The surface we are looking at is a mostly helical patch on a phage immunity protein from Gammaproteobacteria, greasy in the middle and polar toward the rim. The binder covering it is a nanobody.

Here is the target: MLFKKRLKAIIREEGMSQKVFAEEIDVSLGAVEQYLSGKRIPAGDVIMKIVSHEQFKKYTMWLLTGDVEEDSDQVSPKPSTQEKCGLVSDDSEKEA

And here is the starting nanobody: EVQLVESGGGLVQAGGSLRLSCVASGITKLSYLVAWYRQPPGNERDWVATIILDFIFEADSVKGRFTVSRDNAKNTLYLQMNSLEPEDTATYYCWDHSRDIWGQGTLVTVSS

Predicted starting complex, target first:
Amino acid sequence: MLFKKRLKAIIREEGMSQKVFAEEIDVSLGAVEQYLSGKRIPAGDVIMKIVSHEQFKKYTMWLLTGDVEEDSDQVSPKPSTQEKCGLVSDDSEKEA
Amino acid sequence: EVQLVESGGGLVQAGGSLRLSCVASGITKLSYLVAWYRQPPGNERDWVATIILDFIFEADSVKGRFTVSRDNAKNTLYLQMNSLEPEDTATYYCWDHSRDIWGQGTLVTVSS
């Protein structure tokens, strides 16, 4: 379940449409739509297209685990981007 | 200087097995993502298998026959290849994701 939200956050952080993302990783738009809806988990070959891509490779650890190890070359999307994609569960409640 | 060195390739008959090794030198630790690729003669390099932290991913063409593993204490990536087919003939390369470096490759030839 979290994988689709993390993938959505990566696409949003990079400022891309789903169509542009599909073109960048060389998969069909329909496949990307299925991944983001949760209807299908990407196979290993699609995972490798994402994690080997120069623009997306920096999110690999976070995409798969939800965490980023200290002193790595890995990053996560901004907290605000994660929140817009349903990933941050606290402190953003409407009472603020 | 960081280098990756593959070994264990050779000539084997169909149905046979080989174990490839990839040893890193010049660093204390392979990256969290390391992979095997192969390049058949006259063709482009194809992905074979990847280990990312505790996750293993394998190309459909090798599932059930090849097993990727790593030994962090020895700074080594392995590929156990069983039930080899002539179509597995290729130069096999290891890849370190974080450093974007490749080894020089080890040739595997599977005869019928």

Every structure and binding effect you will see is computed, and none has been measured. Numbering runs sequentially along each chain, with no antibody scheme.

At the outset, the nanobody's CDR2 and framework W47 cover the target's G44, I47, M48 and L64, while CDR1 and CDR3 reach toward its V51, K57, T60, M61 and Q74. Each step edits the nanobody, working from the best design so far, which I call the template.

We begin in CDR1 with Y32G+A35V. Y32 rests against the target's T60, M61 and Q74 and hydrogen-bonds to Q74; A35 has no steady contact. Against the target, this form is predicted to perform far worse than the template. No reliable complex emerges. Losing the ring is a plausible cause, though the valine could also disturb the fold.

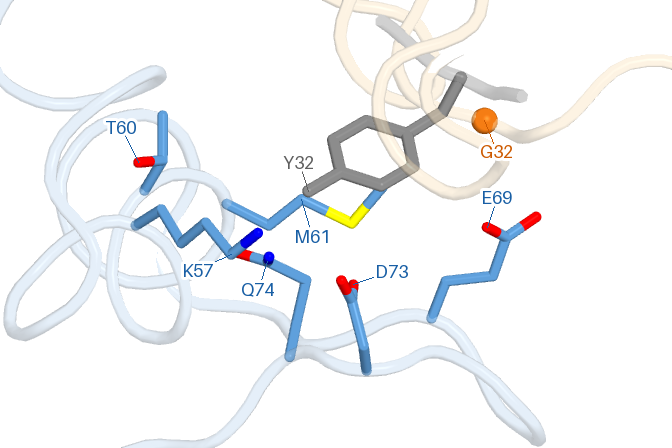
Y32G, with the old side chain gray, the new residue orange, and target K57, T60, M61, E69, D73 and Q74 blue. These views use one predicted model apiece and draw its polar contacts as dashes; a bond that most other predictions lack is treated as absent in the text.

Next comes D54R+S98K. D54, in CDR2, has no lasting partner, and S98, in CDR3, grazes the target's D73. This binder should bind more avidly than the template, and it takes over that role. R54 only brushes target T65 and K98 only brushes D73, so contacts explain little. Added positive charge may suit the acidic rim, but we cannot credit either edit alone.

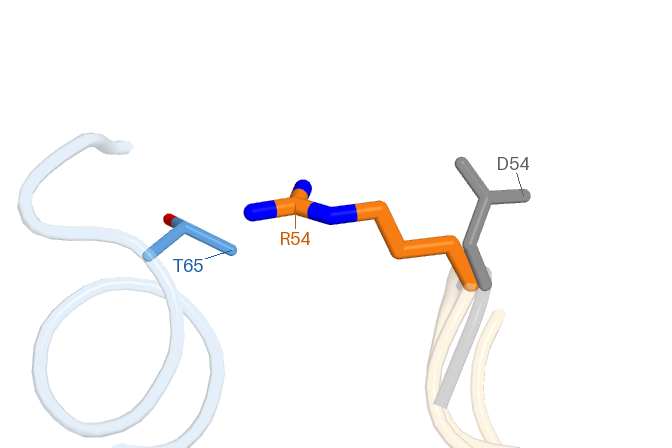
D54R beside target T65.

Now take I52R, in CDR2, where the isoleucine nestles against the target's V51 and L64. The model expects binding to fall sharply. It cannot place the nanobody with confidence, probably because a long, charged side chain is hard to bury among these hydrocarbons.

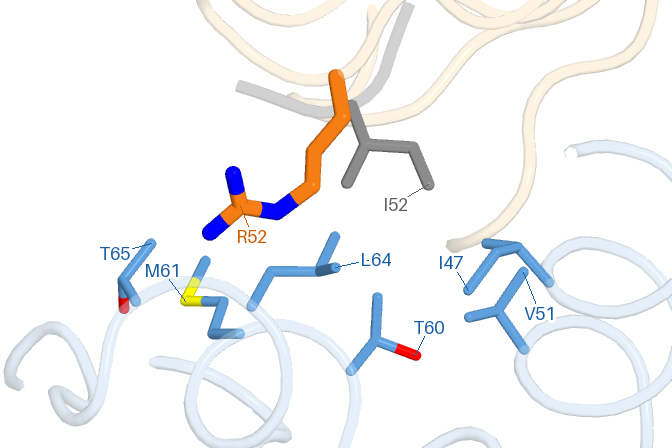
I52R, laid onto the earlier design's pose, with target I47, V51, T60, M61, L64 and T65.

In CDR3 we try H97R. The histidine hydrogen-bonds to the backbone of target V51 and leans on target K57. For this variant, the predicted affinity improves greatly, and it becomes the template. Arginine keeps the backbone bond and adds one to target T60, although the nanobody's Y32 loses touch with that threonine. Its reach and multiple donors likely let it bridge the two sites.

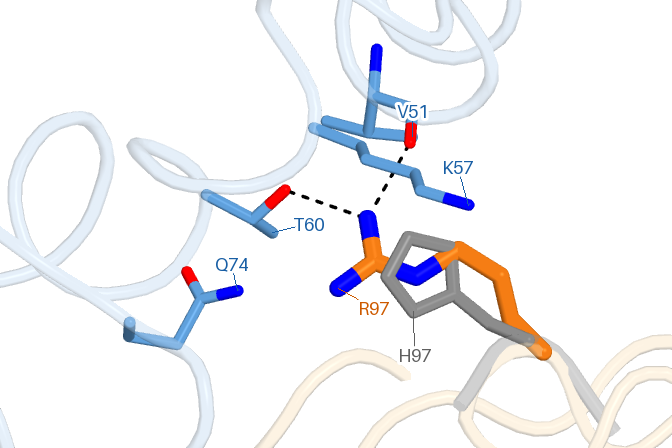
H97R with target V51, K57, T60 and Q74.

D100N removes a charge from a CDR3 residue that has no steady partner. This form is predicted to perform on a par with the template, which stays. Asparagine finds no partner either, so the position seems to lie outside the working interface.

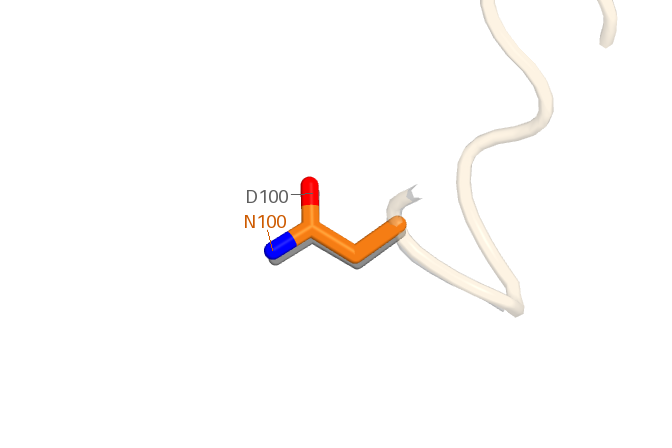
D100N, with no target residue near enough to draw.

The next step is L33V+F55N. L33, in CDR1, touches the target's V51, and F55, in CDR2, covers its L64 and T65. This binder should bind far less avidly than the template. V33 merely skims target T60, and N55 skims L64. Both edits give up hydrophobic surface, and either could be responsible.

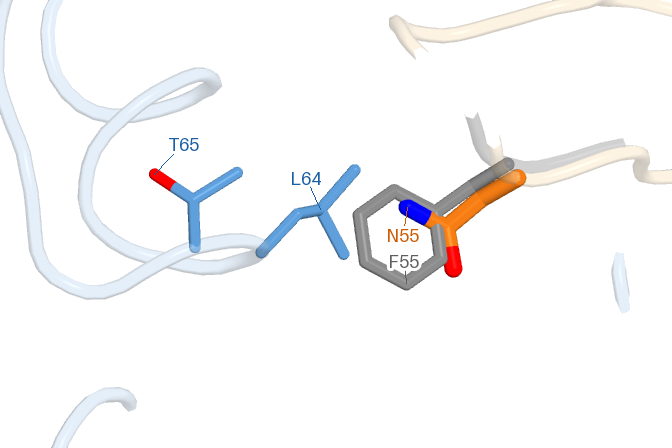
F55N beside target L64 and T65.

With F57M we change the CDR2 ring that lies across the target's G44, I47 and L64. The model expects binding to drop steeply. Methionine touches target I47 and M48 but leaves G44 and L64. Glycine lets a flat ring come close to the helix, and a flexible chain is probably a poor substitute there.

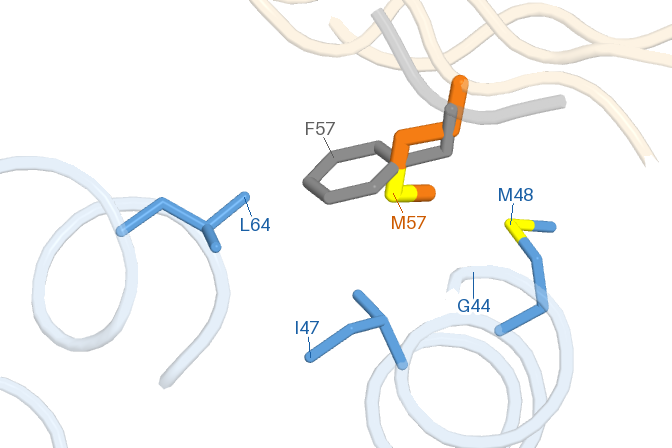
F57M with target G44, I47, M48 and L64.

Consider F55L, which replaces the ring over target L64 and T65. The computed affinity declines. Leucine holds L64 but loses T65, suggesting that this position needs breadth as well as greasiness.

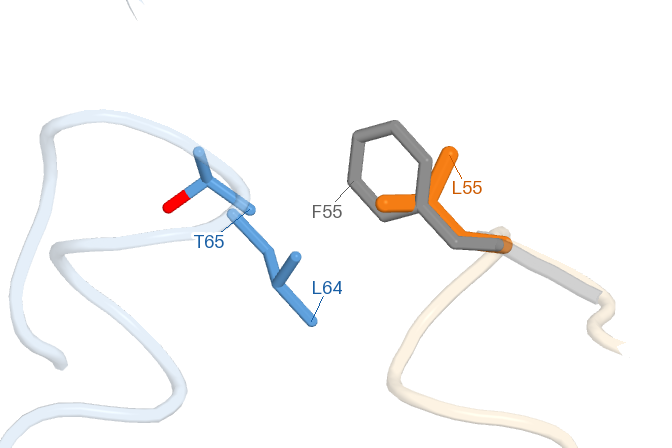
F55L beside target L64 and T65.

L53F enlarges a CDR2 residue that sits against the target's M61. This form is predicted to perform far worse than the template. The ring keeps M61 and adds target T65, so the contacts do not explain the loss. Its bulk may strain the fit.

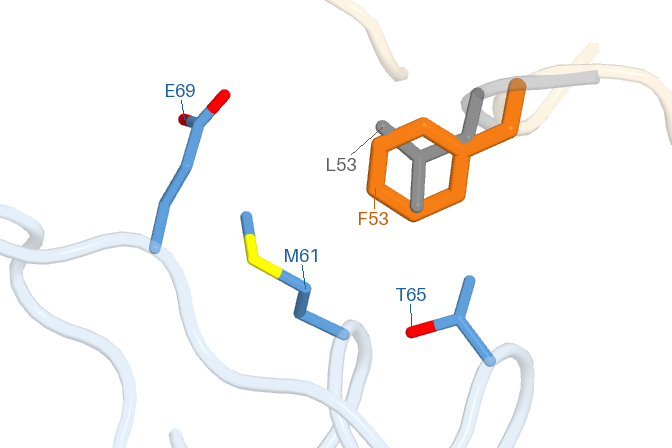
L53F with target M61, T65 and E69.

L53V puts a smaller residue in place of that same leucine against target M61. This binder should bind less avidly than the template. Valine touches T65 and lets go of M61. With both larger and smaller replacements faring worse, leucine's particular shape seems to matter.

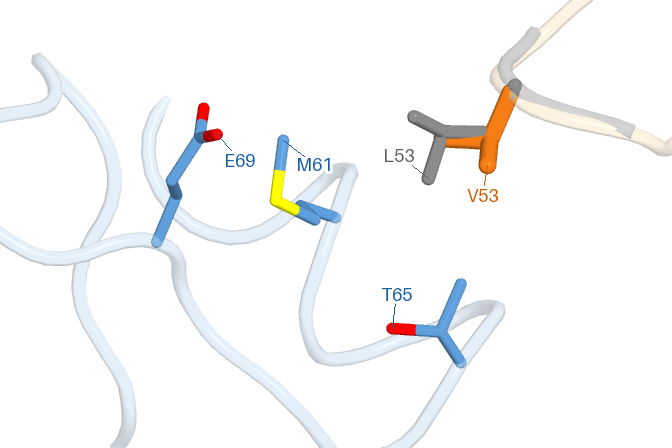
L53V with target M61, T65 and E69.

Then we have F57L+R97Q. F57 spans the target's G44, I47 and L64, while R97 bonds to its V51 backbone and T60. The model expects a large fall in binding. L57 retains only I47. Q97 keeps the V51 bond but trades T60 for contact and a backbone hydrogen bond with target K57. Elsewhere, Y32 regains target T60 and I52 loses target V51. Either edit could account for the drop.

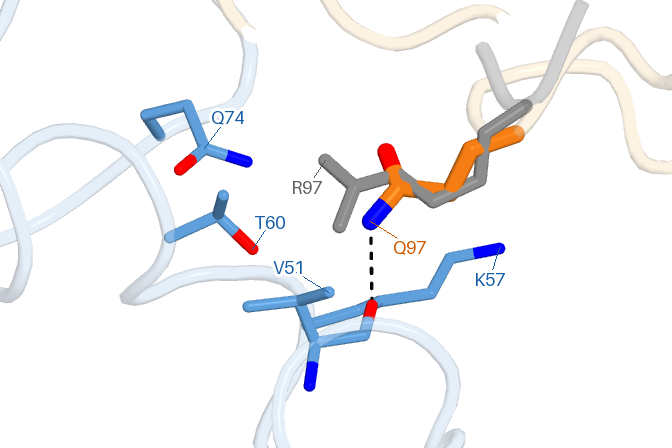
R97Q with target V51, K57, T60 and Q74.

L33S+R54Q changes the leucine against target V51 and the arginine grazing target T65. The predicted affinity declines markedly. Neither new residue holds a contact, and I52 also slips off V51, though R97 settles against target T60. Uncovering V51 is a plausible cause, but the lost charge may contribute.

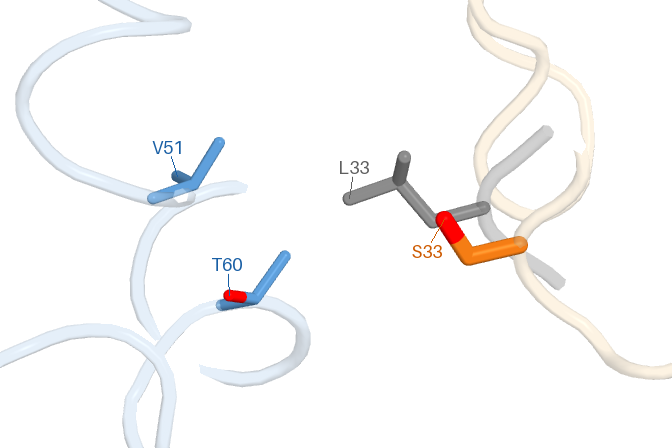
L33S near target V51 and T60.

Y32N+W95S swaps two aromatic residues. Y32 touches the target's M61 and hydrogen-bonds to Q74, and W95, in CDR3, lightly meets its M48 and S52. This form is predicted to perform far worse than the template. N32 just grazes M61, and S95 has no steady contact. R97 loses its hydrogen bonds and I52 loses target T60, so one or both rings may help position their neighbors.

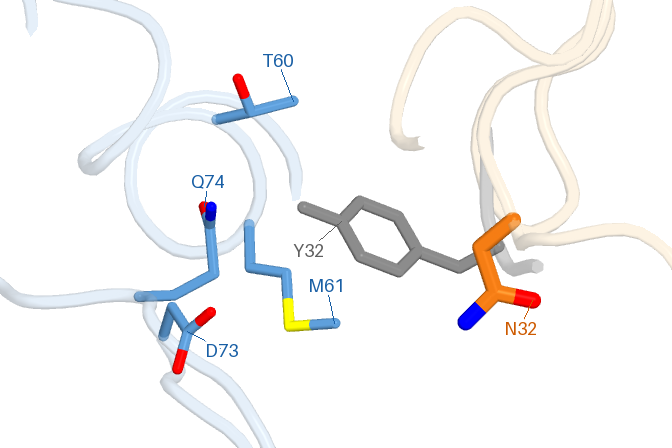
Y32N with target T60, M61, D73 and Q74.

Y32F+F55Y removes a hydroxyl from the ring at target M61 and Q74 and adds one to the ring at target L64 and T65. This binder should bind about as avidly as the template, which we keep. F32 contacts T60, M61 and Q74 without the hydrogen bond. Y55 stays on L64 and bonds to its backbone, but loses T65. The rings may matter more than the hydroxyls, unless the edits offset each other.

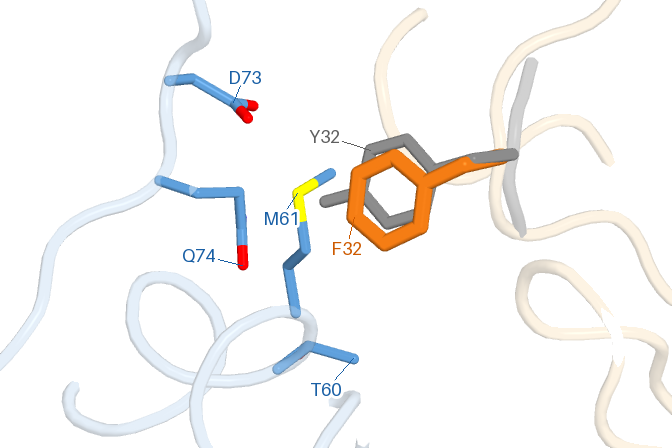
Y32F with target T60, M61, D73 and Q74.

F55V+F57R replaces the two CDR2 rings that together cover the target's G44, I47, L64 and T65. The model expects binding to fall a long way. It finds no dependable arrangement of the pair. Less coverage and a charge on this greasy surface are both likely liabilities.

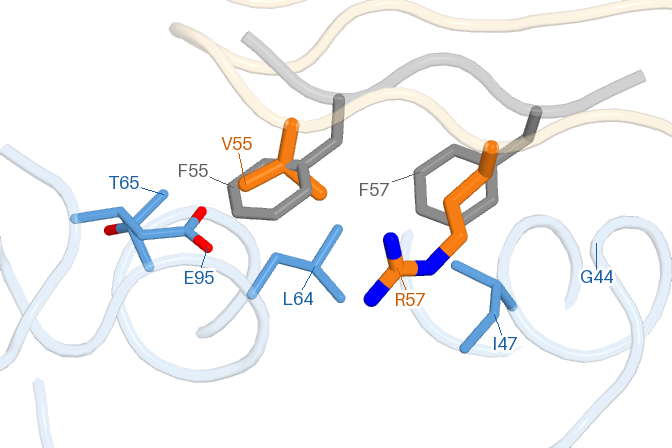
F57R+F55V with target G44, I47, L64, T65 and E95.

L53K+F57L alters the leucine on target M61 and the ring on target G44, I47 and L64. The computed affinity declines steeply. K53 keeps M61 and forms a salt bridge with target E69, while L57 touches only I47 and M48. L33 and I52 both lose target V51. The new ion pair apparently cannot make up for the disturbed packing.

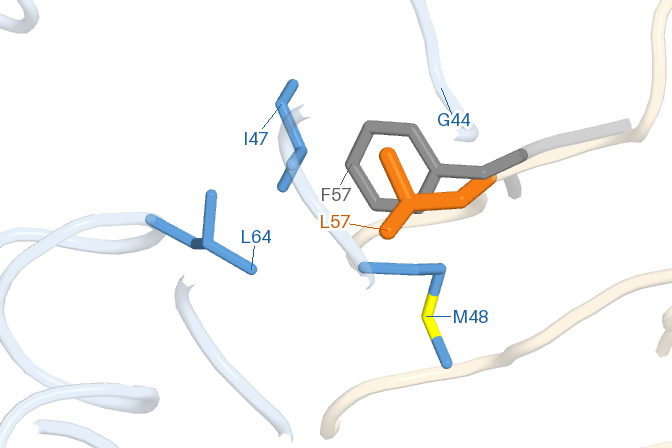
F57L with target G44, I47, M48 and L64.

With R97V we replace the arginine bonded to the target's V51 backbone and T60. This form is predicted to perform worse than the template. Valine touches target S52, as W95 now does more firmly, and K98 forms a salt bridge with target D73. But the arginine's hydrogen bonds are gone, I52 loses target T60 and F57 loses target L64. That fits the idea of R97 as an anchor.

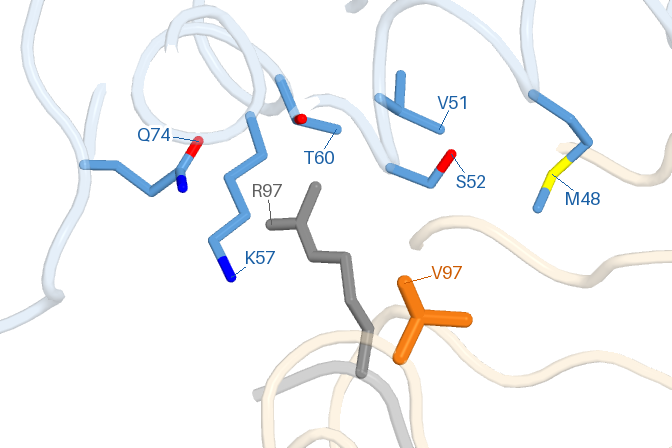
R97V with target M48, V51, S52, K57, T60 and Q74.

The best design overall, then, carries D54R+S98K+H97R. Its modelled interface is confident, and it is predicted to bind far better than the starting nanobody.

Here is its sequence: EVQLVESGGGLVQAGGSLRLSCVASGITKLSYLVAWYRQPPGNERDWVATIILRFIFEADSVKGRFTVSRDNAKNTLYLQMNSLEPEDTATYYCWDRKRDIWGQGTLVTVSS

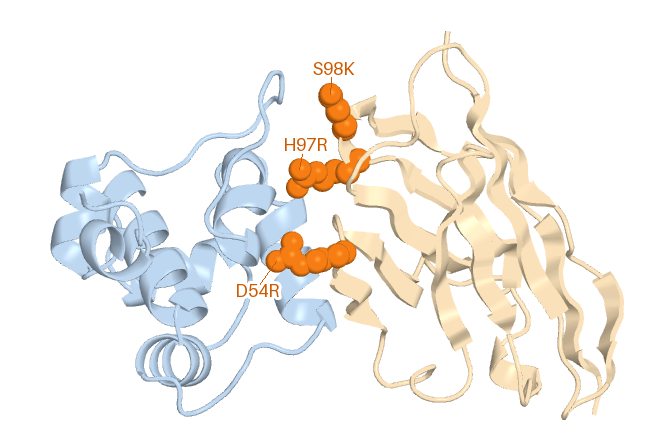
The whole final complex, with the target pale blue, the nanobody pale orange, and side chains that differ from the start as orange spheres.

So what does this target want? The predictions favor a closely fitted hydrophobic center: on the nanobody, phenylalanine at 57 over target G44, I47 and L64, an aromatic ring at 55 over L64, isoleucine at 52 between V51 and L64, and leucine at 53 against M61. W47 and T50 cover target M48 but were never varied. A ring at 32 and leucine at 33 also appear useful, though they were only edited alongside other positions.

At the edge, the predictions favor arginine at 97, linking the target's V51 backbone to T60, and the positive pair R54 and K98, while position 100 seems indifferent to losing its charge. They argue against putting charge into the center, trading its rings for smaller or more flexible side chains, resizing position 53, or giving up packing for a peripheral salt bridge.